# Editing a minibinder against Limosilactobacillus acylphosphatase

The target is acylphosphatase from Limosilactobacillus: MGLQCLKIIVHGQVQGVGFRYGTLQIANRLTITGTVQNLSDGTVKIIAEGNHSSLEKFIHLIKTEPTPFARVADLQIEELPPYHYQLFMIK

The starting binder is: SQYNYTRGANLEMVVFSPEDKEDLKEAFELFKKAEKNPSKEEQIENYEKIREILKKYIEKYKDDPEKEAVVKFIEKVLYDVEEQLEKLQ

In silico complex, binder last:
Amino acid sequence: MGLQCLKIIVHGQVQGVGFRYGTLQIANRLTITGTVQNLSDGTVKIIAEGNHSSLEKFIHLIKTEPTPFARVADLQIEELPPYHYQLFMIK
Amino acid sequence: SQYNYTRGANLEMVVFSPEDKEDLKEAFELFKKAEKNPSKEEQIENYEKIREILKKYIEKYKDDPEKEAVVKFIEKVLYDVEEQLEKLQ
């Protein structure tokens, strides 16, 4: 099967900088499904679902700044049960 | 330096030219200031300045086919900035 689902909380300069749209772009290119949304505490929550190899690449690209205006200071990653998201959406 | 979001061959990403970096230089610096921003008033002021810079960029290049991808990206950033300003009100 090989489907994994991750919850990723992103800290840094990540709201108001186009981060969600940069994340969507990366996800679509890697065939990652899930969601990305701003949280009220200034962080961004990503739900990312895909195979292990694609998720590893996704995390690397998120850390290396999806837009030139963003700065990622930290990621907190938690594994979730697979949900079978059909696409990647900004919420 | 270039800002590339590509990994591997043939991924299409927004690339800022040296001209774009110059046009957006102050916006880059204001985003850095907002990173450690302690006061709500300073955040509003920084985002208001960023909004105006992004609007000027869009207006300057809206009809330039070579800038279409960058303009489209800057429009997404502007939407995010306006959303932040709304939340700070």

All structures and outcomes here are computed predictions, and none has been checked by experiment.

## Trial 1: E35W/Q84T

Q: What do tryptophan in binder helix 1 and threonine in helix 3 do?

A: E35W/Q84T is predicted to be harmless but no help. Tryptophan still lies against target Q13 and R71, without glutamate's salt bridge to R71. Threonine loses glutamine's hydrogen bond to target Q15. The starting binder remains the parent sequence.

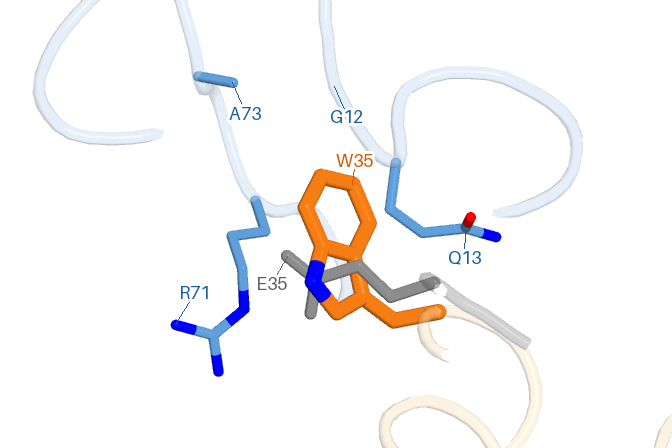
E35W is shown near target Q13 and R71, with the old side chain gray, the new one orange and target residues blue. Throughout, dashed lines are the polar contacts of just the one model drawn; the description keeps to bonds found in a majority of the models.

## Trial 2: Y3I/L11E/F31H

Q: How do two loop edits and a histidine in helix 1 fare?

A: Y3I/L11E/F31H ranks about the same and is not kept. Histidine preserves phenylalanine's contacts with target V17 and F69, suggesting that a more polar ring fits here. Isoleucine settles against target P68, while glutamate loses leucine's faint contact with target R29.

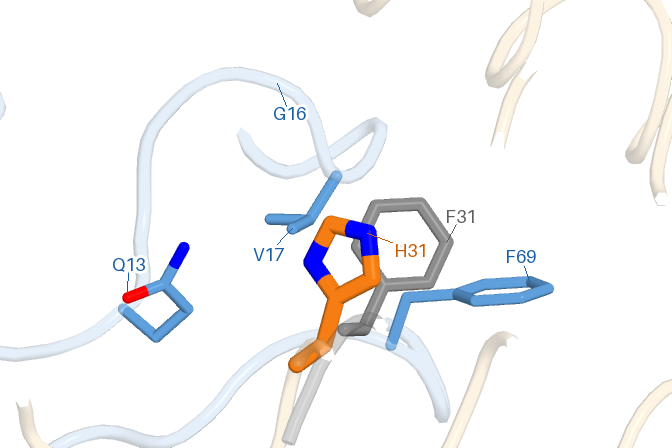
F31H is shown with target Q13, G16, V17 and F69.

## Trial 3: Y79G

Q: Does removing a tyrosine side chain from helix 3 matter?

A: Y79G leaves predicted binding essentially unchanged and is set aside. Neither residue makes lasting contact with the target, which may be why the ring is dispensable.

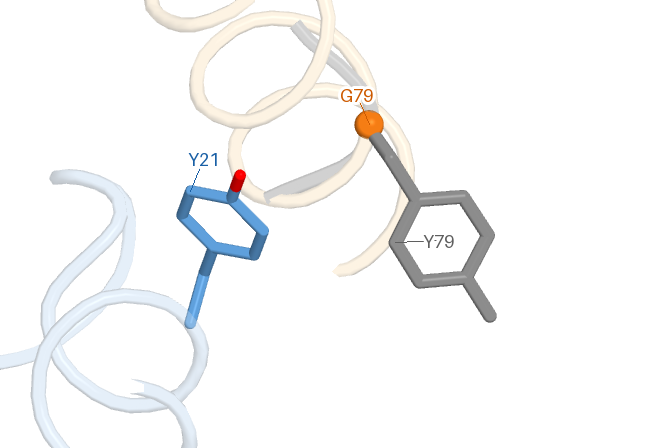
Y79G is shown with target Y21.

## Trial 4: Y47Q/K76L

Q: What if helix 2 takes a glutamine and helix 3 a leucine?

A: Y47Q/K76L is expected neither to help nor to hurt. Leucine rests on target Y21 as lysine does, and glutamine gives up only glancing contacts with target Q13, Q15 and G16. The parent sequence stays.

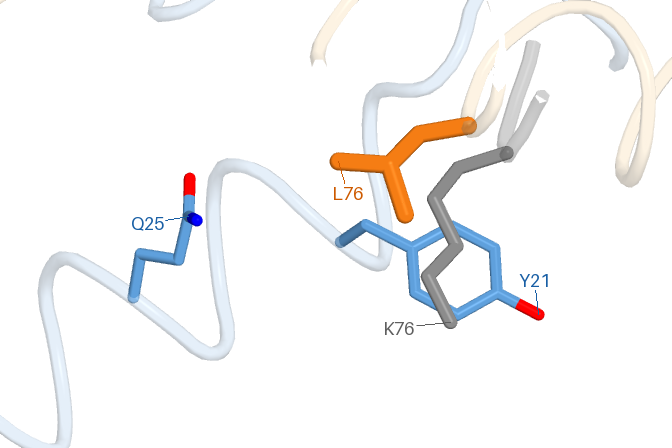
K76L is shown with target Y21 and Q25.

## Trial 5: D80F

Q: What happens when an acid in helix 3 becomes aromatic?

A: D80F is predicted to diminish binding sharply and is dropped. Aspartate sits against target G16, hydrogen-bonds to the G18 backbone and forms a salt bridge with R20. Phenylalanine can supply neither polar interaction, a likely reason the variant cannot be placed reliably on the target.

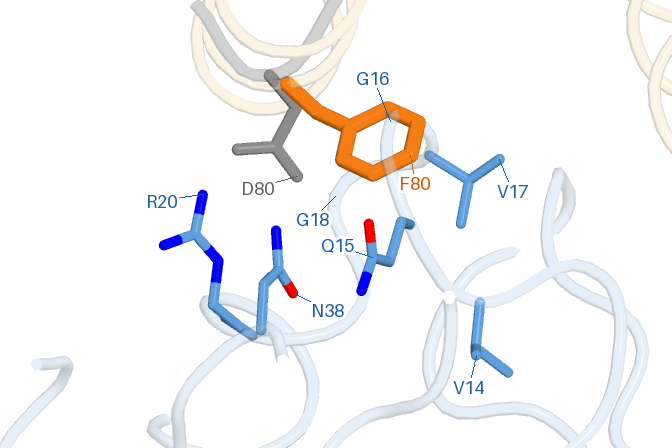
D80F is laid onto the earlier design's pose, near target G16, G18 and R20.

## Trial 6: M13D/F28W/K76M

Q: How do edits spanning the loop and helices 1 and 3 combine?

A: M13D/F28W/K76M ranks level with the parent sequence, which stays. Tryptophan keeps phenylalanine's contacts with target P68 and F69, and methionine keeps lysine's with target Y21. Aspartate loses a light touch on target R29. The binder shifts and makes new loop contacts without net gain.

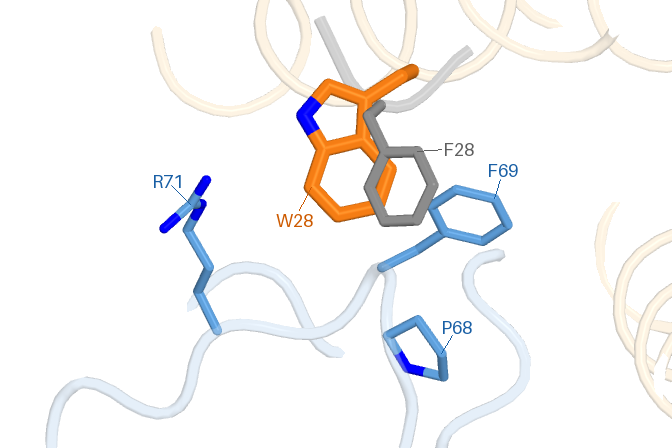
F28W is shown with target P68, F69 and R71.

## Trial 7: K76H

Q: What does histidine do at position 76 of helix 3?

A: K76H is predicted to boost binding greatly and enters the parent sequence. Like lysine, histidine lies against target Y21. Leucine and methionine brought no gain in their combinations, so ring-to-ring packing may be the advantage. Binder A27 and F73 also gain contacts with target F69 and G18 respectively, and the binder F31 backbone hydrogen-bonds to target Q13.

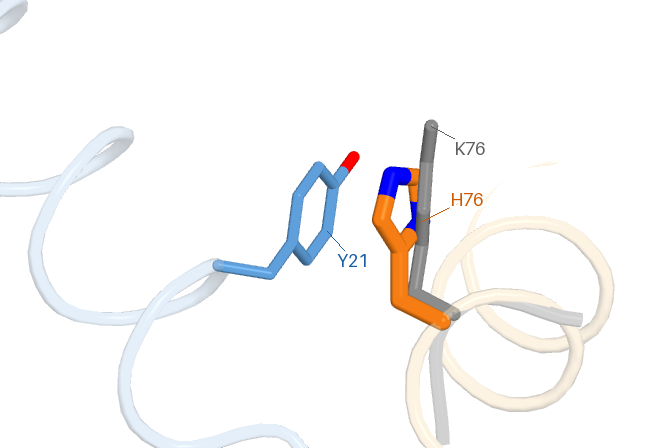
K76H is shown with target Y21.

## Trial 8: V14M/L24V/L54V

Q: What follows from lengthening a loop residue and shortening leucines in helices 1 and 2?

A: Predicted binding is weaker with V14M/L24V/L54V, so it is not kept. Methionine meets target P68 more fully than valine, but binder position 24 loses target F69, as does binder F16 in the shifted pose. Thinner packing around that target ring may be responsible, though no edit is isolated.

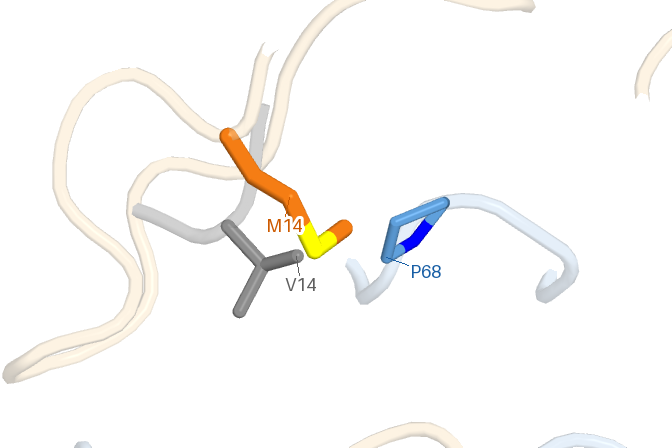
V14M is shown near target P68, with the old binder laid onto the new pose.

## Trial 9: Q84N

Q: Does it matter if an amide in helix 3 is one carbon shorter?

A: Q84N ranks far worse and is dropped. Glutamine packs against target G16, whereas asparagine only grazes Q15 and G16. Reach alone does not explain this, since the short threonine was tolerated alongside E35W in an earlier parent sequence.

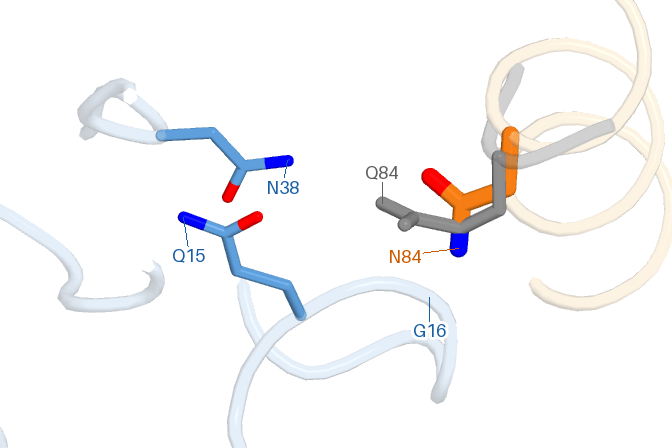
Q84N is shown with target Q15, G16 and N38.

## Trial 10: L11A/F73P

Q: How do alanine in the loop and proline in helix 3 fare?

A: L11A/F73P is expected to hurt badly, and the parent sequence stays. Phenylalanine spans target G18, Y21, T67, P68 and F69, while proline only brushes Y21 and may distort its own helix. Alanine also loosens leucine's contact with target R29, so either edit could contribute.

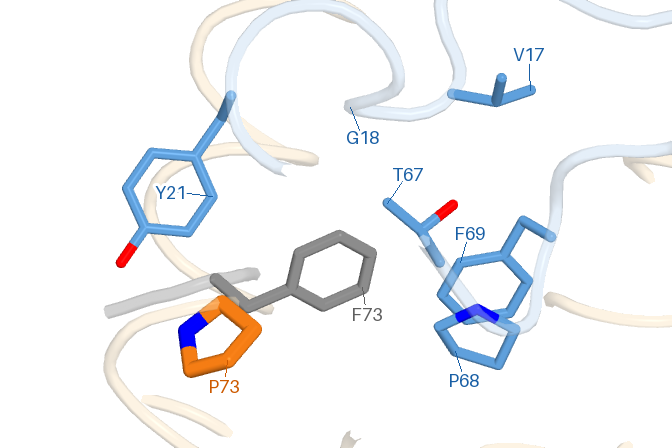
F73P is shown with target G18, Y21, T67, P68 and F69.

## Trial 11: F73W/D80Q

Q: What do a larger ring and a neutral amide do in helix 3?

A: F73W/D80Q is predicted to be very harmful and is discarded. No dependable bound arrangement emerges. Glutamine lacks the charge for aspartate's salt bridge to target R20, and tryptophan may crowd phenylalanine's site between target Y21 and F69. The two effects cannot be separated.

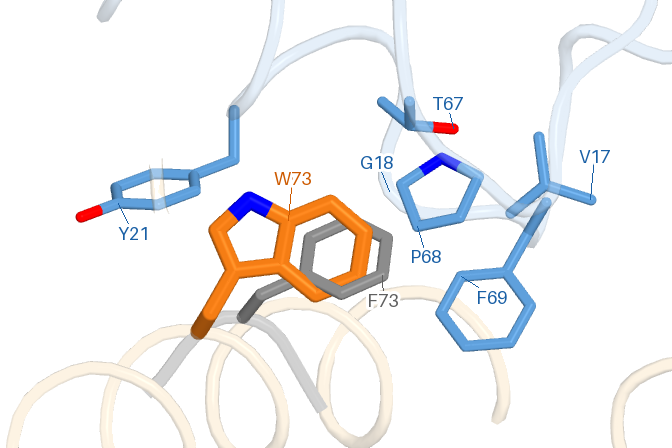
F73W is shown with target G18, Y21, T67, P68 and F69.

## Trial 12: L54F/V77I

Q: What does more hydrophobic bulk in helices 2 and 3 do?

A: L54F/V77I ranks much worse and is not kept. Isoleucine retains valine's contacts with target V17 and F69, and phenylalanine just reaches F69, where leucine had no steady contact. The binder shifts and loses contacts from its A27, E35 and F73, which suggests crowding.

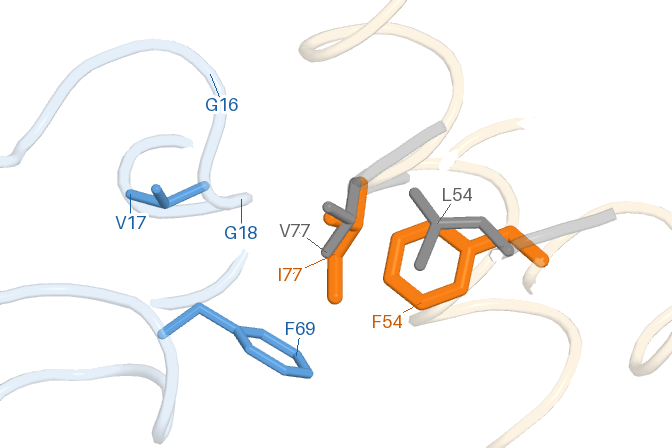
V77I and L54F are shown with target V17 and F69.

## Trial 13: V81E

Q: How does a negative charge at position 81 of helix 3 fare?

A: V81E is predicted to diminish binding and is left out. Both residues only skim target G16, but the binder F31 backbone loses its hydrogen bond to target Q13. The cost may therefore be indirect.

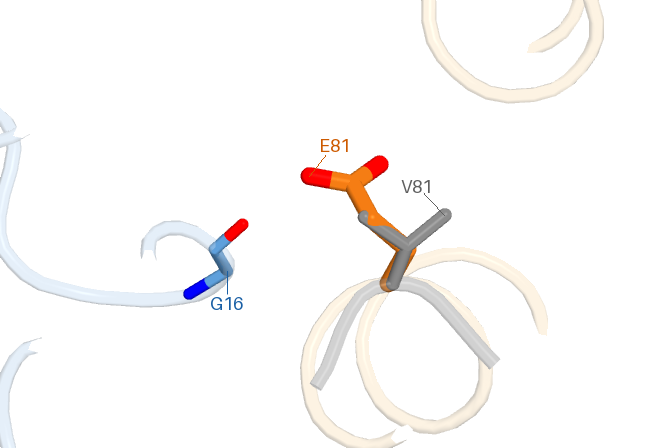
V81E is shown with target G16.

## Trial 14: N10D

Q: What if a loop amide becomes an acid of similar size?

A: Predicted binding is far weaker with N10D, which is dropped. Asparagine lies against target R29, whereas aspartate hardly reaches it. An acid might be expected to suit arginine, and the contacts do not fully explain the result, although binder A27 also loses target F69 and binder F31 its bond to target Q13.

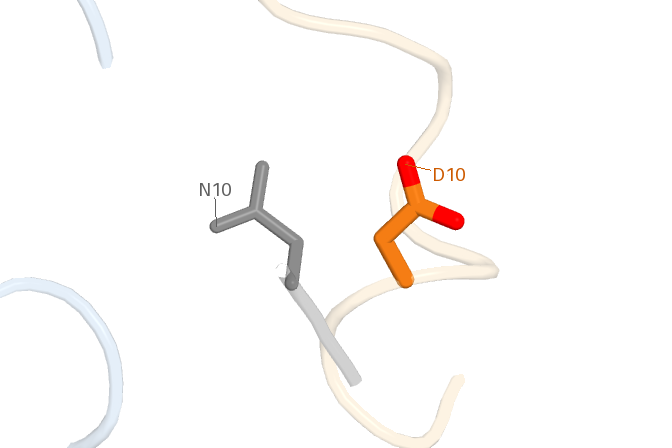
N10D is shown with the old binder laid onto the new pose and no target residue close enough to draw.

## Trial 15: E12P/F31Y

Q: What do a loop proline and an added hydroxyl in helix 1 do?

A: E12P/F31Y is predicted to be helpful, and both edits join the parent sequence. Tyrosine keeps phenylalanine's contacts with target Q13, V17 and F69, adding packing against G16 and a hydrogen bond to its backbone. Proline trades a faint contact with target R29 for faint ones with E65 and P66. The new bond is a plausible cause, but so is a stiffer loop.

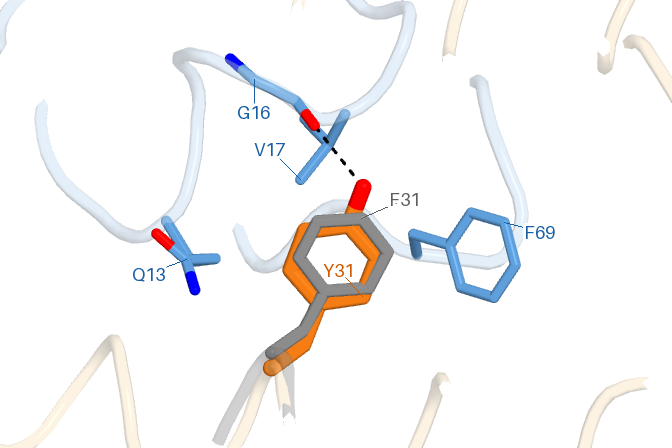
F31Y is shown with target Q13, G16, V17 and F69.

## Trial 16: Y3W/A34S/V77N

Q: How does a loop tryptophan combine with polar residues in helices 1 and 3?

A: Y3W/A34S/V77N ranks far worse and is discarded. Asparagine keeps valine's contacts with target V17 and F69, adds G18 and hydrogen-bonds to the G16 backbone. Burying an amide among hydrophobic groups may cost more than that bond repays. The other edits leave their contacts unchanged but cannot be ruled out.

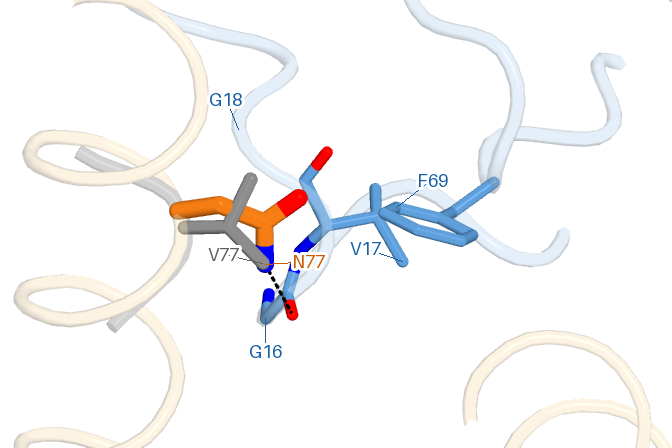
V77N is shown with target G16, V17, G18 and F69.

## Trial 17: H76R/V77Y

Q: What happens when two neighbors in helix 3 grow?

A: H76R/V77Y is expected to hurt greatly and is not kept. The variant has no reliable placement. Tyrosine may be too large for valine's spot against target V17 and F69, and arginine may not reproduce histidine's fit on target Y21.

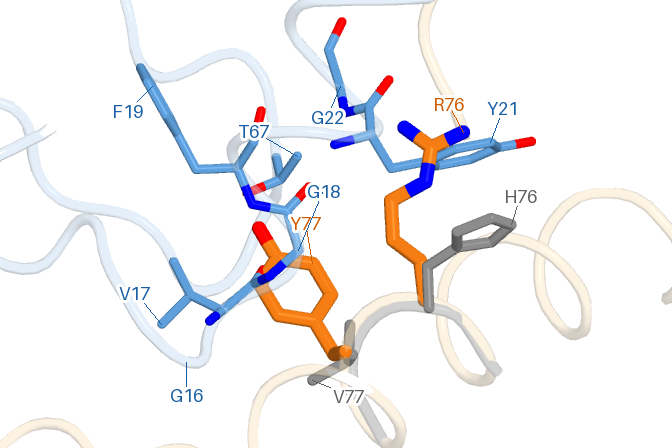
V77Y and H76R are laid onto the earlier design's pose, near target V17, G18 and Y21.

## Trial 18: V14P/A34Q/K72V

Q: What does another loop proline do alongside edits in helices 1 and 3?

A: Predicted binding is stronger with V14P/A34Q/K72V, and all three edits are kept. Their own contacts change little: proline meets target P68 as valine did, and binder positions 34 and 72 still graze target Q13 and Y21 respectively. Elsewhere, binder Y5 gains a hydrogen bond to target R20 and packing against I90, and the binder G8 backbone bonds to target Y21, while binder Q84 loses target G16. A better-seated loop may explain the gain, but no single edit can be credited.

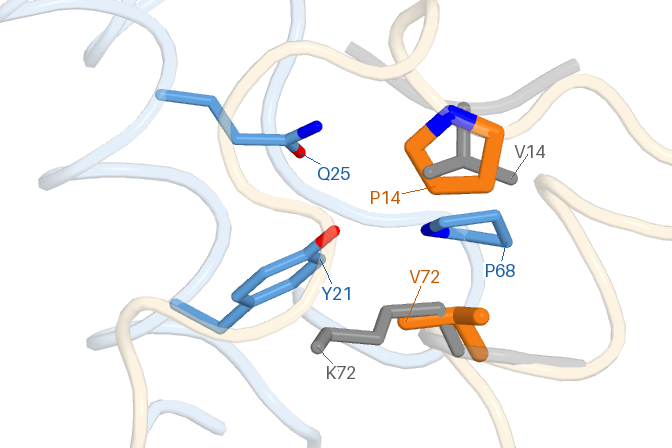
V14P and K72V are shown with target Y21, Q25 and P68.

## The best design: E12P/V14P/F31Y/A34Q/K72V/K76H

This design ranks far better than the start and has a confidently predicted interface: SQYNYTRGANLPMPVFSPEDKEDLKEAFELYKKQEKNPSKEEQIENYEKIREILKKYIEKYKDDPEKEAVVVFIEHVLYDVEEQLEKLQ

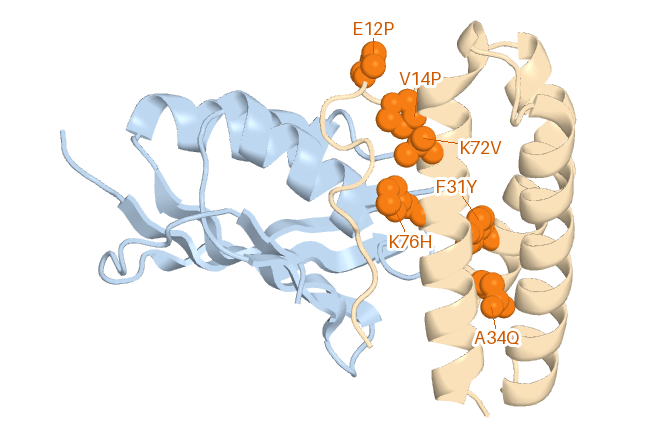
The final complex shows the target in pale blue, the binder in pale orange and side chains that differ from the start as orange spheres.

## What this target wants from a binder

The predictions favor a close hydrophobic fit around target V17, P68 and F69, built from binder F16, L24, A27, F28, Y31, L54, F73, I74 and V77. They favor keeping phenylalanine at 73 and compact valine at 77, since every combination replacing either ranks far worse. Tyrosine at 31 offers both packing and a hydrogen bond to target G16.

Histidine at binder position 76, against target Y21, gives the only gain traced to a single edit. The predictions also favor aspartate at 80 for target G18 and R20, glutamine over asparagine at 84, and asparagine over aspartate at 10. Loop prolines at 12 and 14 each belong to a helpful combination. Binder E83 and E35 form salt bridges with target R20 and R71 respectively, though the latter bridge appears dispensable.

The predictions argue against removing the acid at binder position 80, adding one at 81, or either thinning or crowding the packing around target F69.